# Sequence changes in a minibinder against an anti-sigma factor antagonist

The target is an anti-sigma factor antagonist.

Target sequence: MLHDTPAPCRYLRTYRIHGCTVLEFHGEIDLAAAIEITPQLDVSTAPPEPLVAIDLTPVTFLDCSGLNLLCRAHRRITARYGNLQLVCSHPPALRLLRAARLTDTFHPVSALDEALDRLHPQAGGAAARGTARRQQARDNSG

Starting minibinder sequence: MRIKDLTLEQAIKEFKGNVFYAPDIPKSEVKKFFKEALKRYLKEKSKIEAIIAIASEFNRKYGGIPFPEAPIDSIKIMEEAIREVEEEQ

Folding the sequences together gives this model.
Amino acid sequence: MLHDTPAPCRYLRTYRIHGCTVLEFHGEIDLAAAIEITPQLDVSTAPPEPLVAIDLTPVTFLDCSGLNLLCRAHRRITARYGNLQLVCSHPPALRLLRAARLTDTFHPVSALDEALDRLHPQAGGAAARGTARRQQARDNSG
Amino acid sequence: MRIKDLTLEQAIKEFKGNVFYAPDIPKSEVKKFFKEALKRYLKEKSKIEAIIAIASEFNRKYGGIPFPEAPIDSIKIMEEAIREVEEEQ
């Protein structure tokens, strides 16, 4: 129990930045990858009000198992009143999200900095645009 | 949890939740795919590892959407494929 932090795996790097947890996925995110990622994803989404960015930038392939993993993160974070931002600029993954009708769930952004700004709208990096983004952040929580 | 630590029951549960396809693929084509893949993977992998690898290979070929129609009973087809491959040995 004291050692329920999963060992690092080839598909996932986890780090913290500005009070947010970044789950950086690497390589081909299929069922085997999803099984190995899930323990750390569950640890990272267990706290109350988790602030999480899933960064798919190093991903080279994503299938329905990868989408199920993203949906798992979304459900866990939503149940805990947190915020999830998805970084994805990989065209096949964006097509898969659209085909699964998940674009309006995840609202993917193309850069980690933008995801971090959305996780912390009151953070210094977003100060100039903070007022306008306040309404949008509320609308995205649904 | 690593794949090798799964029980057979857990691997089948993962397979069920993660094999999707267009609804117009005939059951016989799906079973043929599973049987051919089982014969290849079982040469080098445990049954558990093969089941997980087959899900990934199937999704690469047929590109299934994870929503929302449950188009075939992939578990029954996989169980039949396993039984038939094991009987053919």

All structures and binding outcomes described here are computed predictions, not measurements.

## 1. I52V + F67L

Against the target, the I52V + F67L variant is predicted to perform worse than the starting design, which is retained. Binder I52, in helix 3, rests against the nonpolar target residues L31, A32 and I35, and the smaller valine still reaches all three. Binder L6 and A55 gain contacts with this patch, but binder S56 loses its hydrogen bond to the backbone of target L31. Binder loop position 67 has no stable target contact before or after. The shorter valine may shift how the helix sits, although the two changes are not separated.

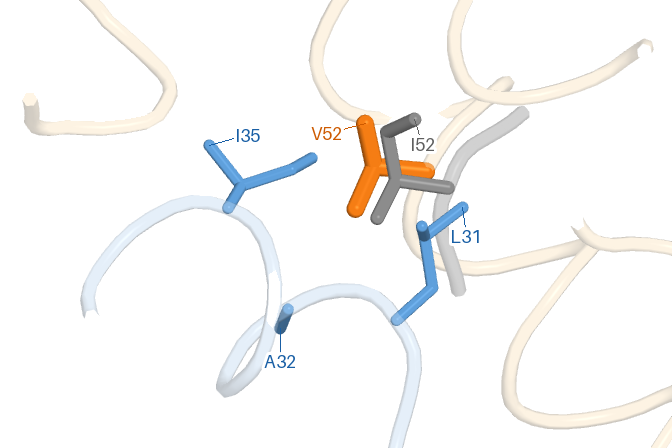
I52V beside target L31, A32 and I35, with the old side chain in gray, the new one in orange and target residues in blue. Throughout, dashed lines are the polar contacts of just the one model drawn; a bond that most other predictions lack is treated as absent in the text.

## 2. D24S + S74L

Given D24S + S74L, binding is expected to improve, and this variant becomes the best design so far. Binder positions 24, in a loop, and 74, in helix 4, make no lasting contact with the target in either design. The only interface difference is that binder P66 loses contact with target C64, which does not explain the gain.

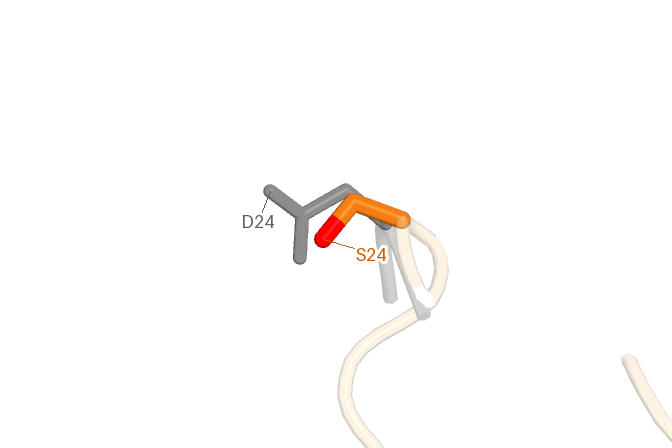
D24S, with no target residue near enough to be drawn.

## 3. R2K + F67Y

R2K + F67Y is predicted to bind more loosely than the best design so far and is dropped. Both changes are conservative and lie in binder loops, and neither the old nor the new side chains engage the target consistently. The contacts offer no reason for the decline.

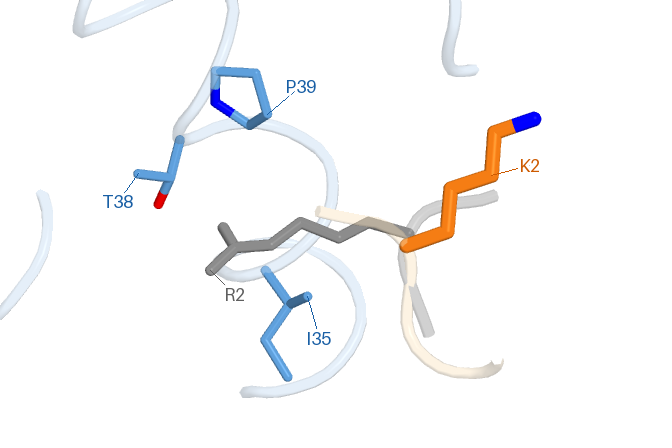
R2K with target I35, T38 and P39.

## 4. I3K + R60G

For I3K + R60G, the computed call is far worse binding, and neither change is kept. In the best design so far, binder loop residue I3 lies against target A32 and I35. Binder R60, in helix 3, forms salt bridges with target E28 and D30 and leans on target F61. The variant cannot be placed reliably on the target. Lysine brings a charge to a nonpolar patch, while glycine removes the salt-bridging side chain and tends to destabilize helices, so either could be responsible.

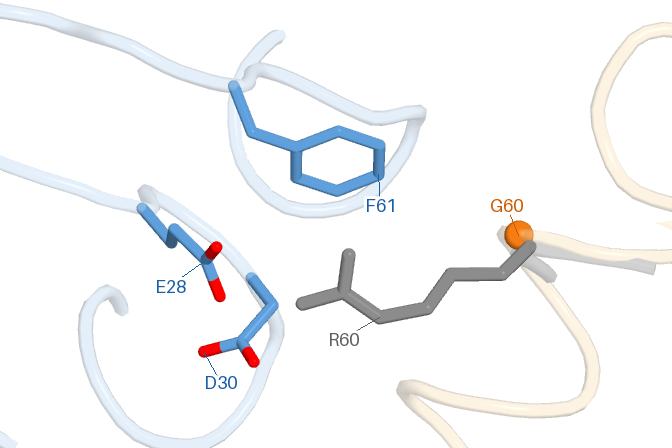
R60G superposed on the earlier design's pose, with target E28, D30 and F61.

## 5. S56D

The S56D variant is predicted to bind better and becomes the best design so far. Binder S56, in helix 3, hydrogen-bonds to target D30 and to the backbone of target L31. Aspartate gives up the first bond but bonds to the backbone of both target L31 and A32, while touching target D30 and L31. Binder R60 adds packing against target D30, and binder P66 regains target C64.

Target L31 and A32 begin a helix, where exposed backbone NH groups typically suit a negatively charged acceptor. This interaction plausibly outweighs the repulsion expected from the nearby acidic target residues D30 and D63.

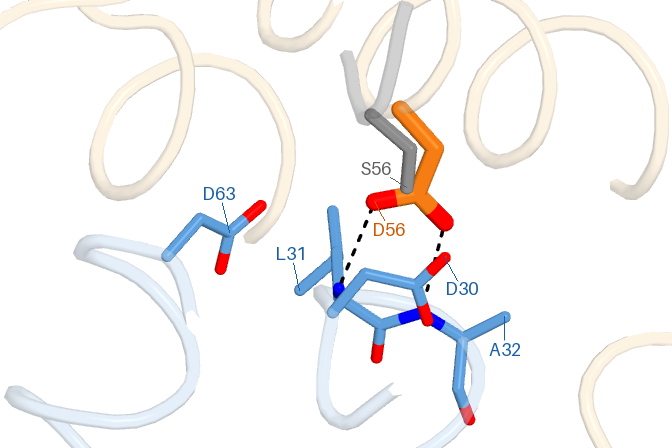
S56D with target D30, L31, A32 and D63.

## 6. P71S + M78F

The P71S + M78F variant is modelled as performing far worse than the best design so far and is set aside. Neither binder P71, in a loop, nor M78, in helix 4, has a stable target contact, yet the variant has no dependable bound arrangement. Losing a rigid proline or adding a bulky ring might disturb the binder's fold, but the contacts do not show this.

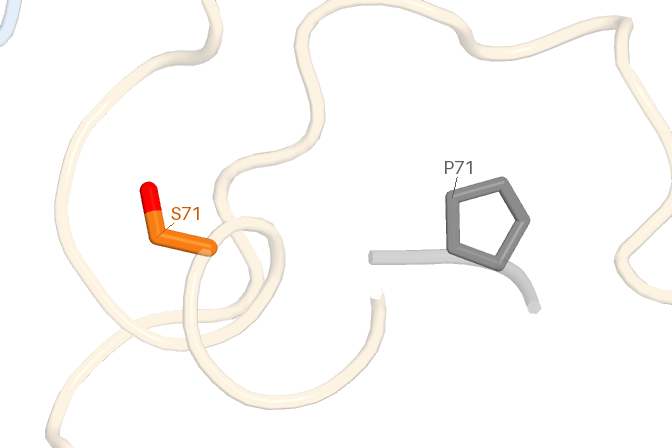
P71S superposed on the earlier design's pose, with no target residue within drawing range.

## 7. F67S

With F67S, binding is expected to be greatly diminished, so the best design so far stands. Binder loop residue F67 makes no persistent target contact, but with serine there the binding mode becomes uncertain. The effect is presumably indirect, perhaps because the ring supports the loop carrying binder I65, which meets target A99 and A100.

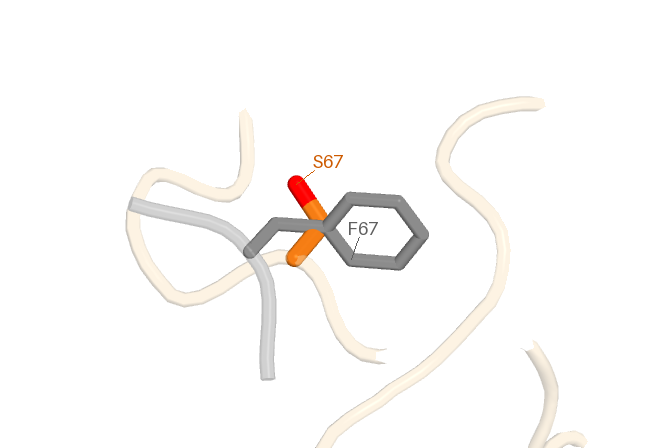
F67S superposed on the earlier design's pose, with no target residue close enough to show.

## 8. M1R + I52S

M1R + I52S is flagged as far looser in predicted binding than the best design so far and is discarded. Binder M1, at the chain's start, only grazes target I35, E36 and P39, whereas binder I52 covers target L31, A32 and I35. No reliable complex emerges for the variant. A small polar serine would cover that hydrophobic patch poorly, though the added arginine may also contribute.

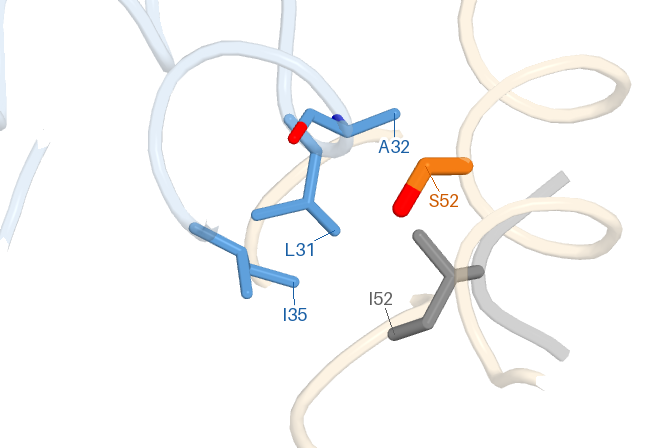
I52S superposed on the earlier design's pose, with target L31, A32 and I35.

## 9. D56F + R60K

The computed call for D56F + R60K is much weaker binding, and the best design so far is unchanged. The variant's position on the target is unresolved. Phenylalanine's side chain cannot accept the hydrogen bonds that binder D56 receives from the target backbone. Lysine keeps the charge of binder R60 but lacks the broad guanidinium group that probably helps it span target E28 and D30. Either loss could account for the result.

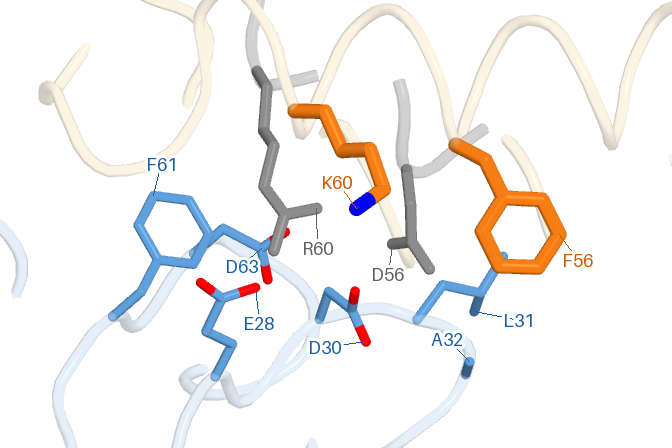
D56F + R60K with target E28, D30, L31, A32, F61 and D63.

## 10. F67S + V85L

The F67S + V85L variant is predicted to bind better than the best design so far, and both changes are carried forward. Neither binder loop position 67 nor position 85, in helix 4, holds a target contact before or after. Binder P66 loses contact with target C64, leaving the gain unexplained by the interface.

F67S alone fares far worse on the same background in variant 7, so V85L makes the difference when S67 is present. The larger leucine may compensate through packing within the binder, but its effect without F67S is untested.

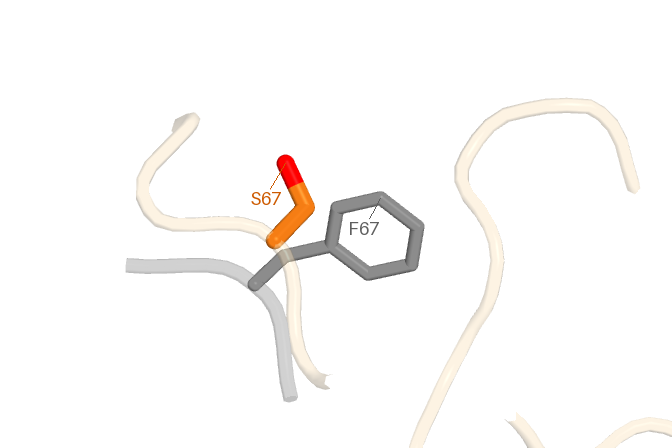
F67S, with no target residue near enough to appear.

## 11. K35R

Against the target, the K35R variant is predicted to perform far worse than the best design so far and is not kept. Binder K35, in helix 2, has no regular target contact, and arginine preserves its charge. The variant nevertheless cannot be positioned with confidence, a result the contacts do not account for.

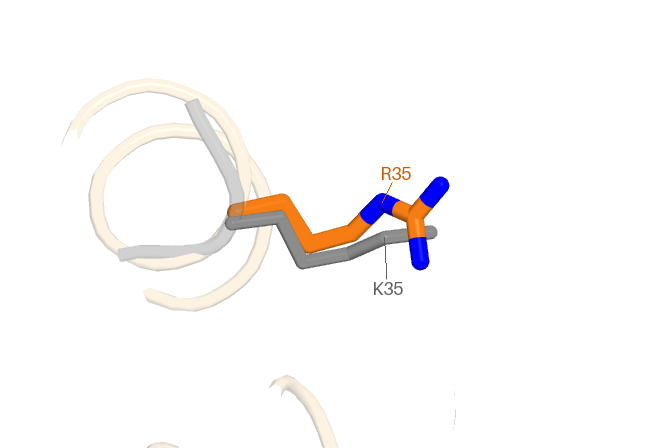
K35R superposed on the earlier design's pose, with no target residue close enough to draw.

## 12. I52K + I65Q

Given I52K + I65Q, expected binding falls sharply, and the best design so far remains. Beforehand, binder I52 meets target L31, A32 and I35, and binder loop residue I65 meets target A99 and A100. Afterwards, no trustworthy placement is found. Charged or polar side chains probably suit these two nonpolar patches poorly, although their separate effects are unknown.

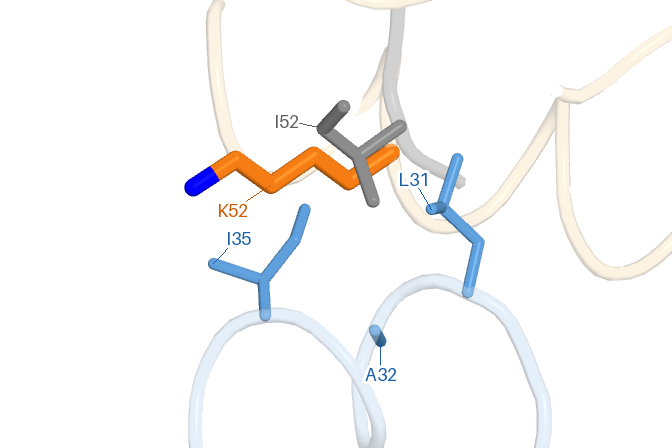
I52K superposed on the earlier design's pose, with target L31, A32 and I35.

## 13. E14L + I52L

E14L + I52L is predicted to bind far more loosely than the best design so far and is dropped. Binder E14, in helix 1, shares target L31 and I35 with binder I52. The variant has no well-defined bound position, even though both new side chains are hydrophobic. Leucine's different branching may fit poorly at position 52, or the binder may depend on glutamate at position 14.

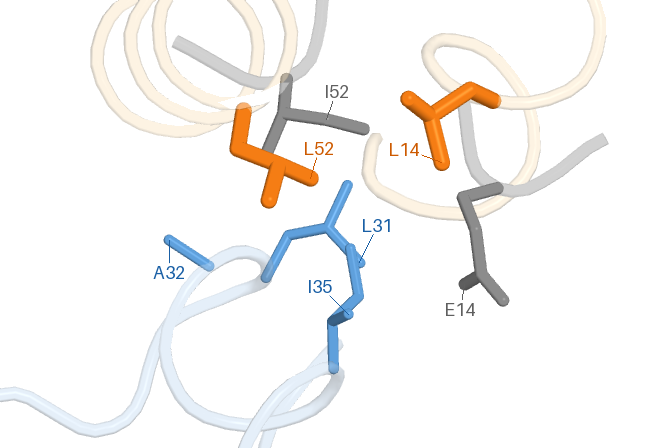
E14L + I52L superposed on the earlier design's pose, with target L31, A32 and I35.

## 14. I3V + G17A

For I3V + G17A, the computed call is about the same as for the best design so far, which stays in place. Valine preserves the contacts of binder I3 with target A32 and I35. In binder helix 1, G17 only brushes target N68, while A17 hydrogen-bonds to it through the binder backbone. Both modest changes appear tolerated, though opposing effects could cancel.

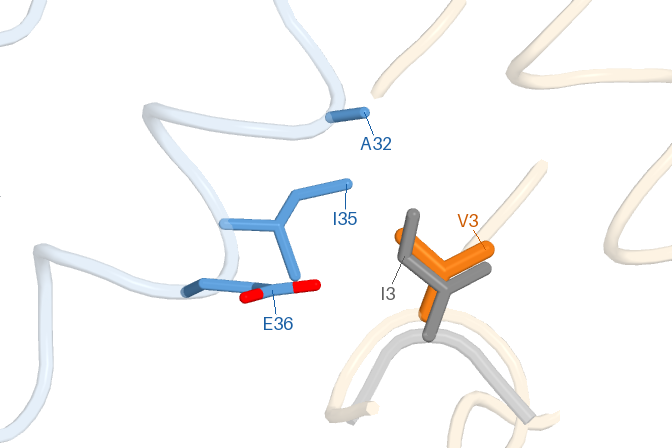
I3V with target A32, I35 and E36.

## 15. F20Y + D56N

The F20Y + D56N variant is predicted to bind far worse than the best design so far and is not adopted. Binder loop residue F20 lies against target C64 and S65; tyrosine keeps the first contact, loses the second and hydrogen-bonds to target N68. At binder position 56, asparagine bonds to target D30 and the L31 backbone, as the original serine does, but loses aspartate's bond to the target A32 backbone. Binder R60 also stops packing against target D30.

Relieving the like-charge repulsion thus brings no net benefit here. This fits a preference for aspartate at the start of the target helix, although F20Y may share responsibility.

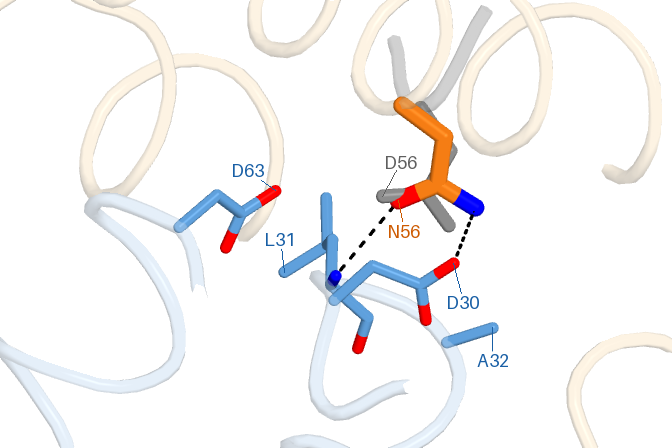
D56N with target D30, L31, A32 and D63.

## 16. M1Y + R60H

The M1Y + R60H variant is modelled as performing far worse than the best design so far and is rejected. Its placement on the target is uncertain. Histidine is shorter than arginine and mostly neutral, so it is unlikely to sustain the salt bridges from binder R60 to target E28 and D30. Binder M1 makes only marginal contact, but an effect of tyrosine there cannot be excluded.

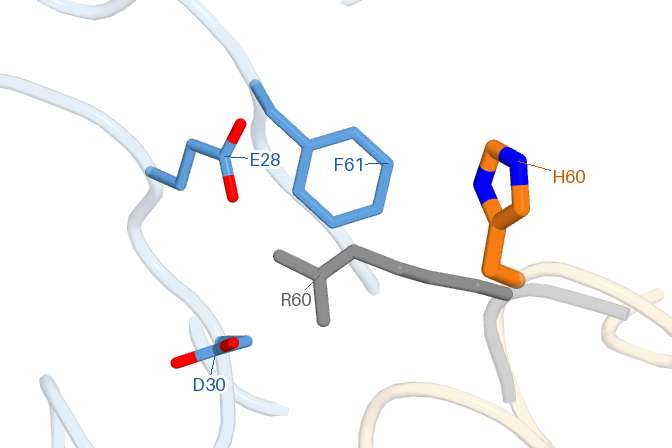
R60H superposed on the earlier design's pose, with target E28, D30 and F61.

## Final design and target preferences

The overall best is variant 10, which carries D24S + S56D + F67S + S74L + V85L. It is predicted to bind far better than the starting design, with a confidently modelled interface.

Final sequence: MRIKDLTLEQAIKEFKGNVFYAPSIPKSEVKKFFKEALKRYLKEKSKIEAIIAIADEFNRKYGGIPSPEAPIDLIKIMEEAIRELEEEQ

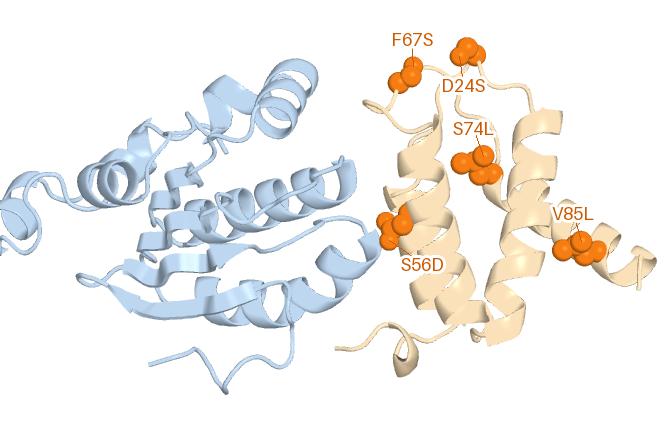
The final complex, with the target in pale blue, the binder in pale orange and side chains that differ from the start as orange spheres.

The predictions favor three side chains along binder helix 3: isoleucine at 52 to cover target L31, A32 and I35; aspartate at 56 to accept hydrogen bonds from the backbone of target L31 and A32; and arginine at 60 to pair with target E28 and D30. Of these, only the aspartate is supported by a single-change comparison.

Around them, binder I3, L6 and E14 extend coverage of the nonpolar patch, with valine apparently acceptable at position 3. Polar binder N18 hydrogen-bonds to target S65 and N68, aromatic binder F20 rests on target C64 and S65, and aliphatic binder I65 covers target A99 and A100.

The predictions disfavor variants that put polar or charged side chains at binder positions 3, 52 or 65, reshape I52, or replace D56 or R60. They are also sensitive to binder positions outside the interface, disfavoring K35R and P71S + M78F, while favoring D24S + S74L as a pair and F67S only alongside V85L.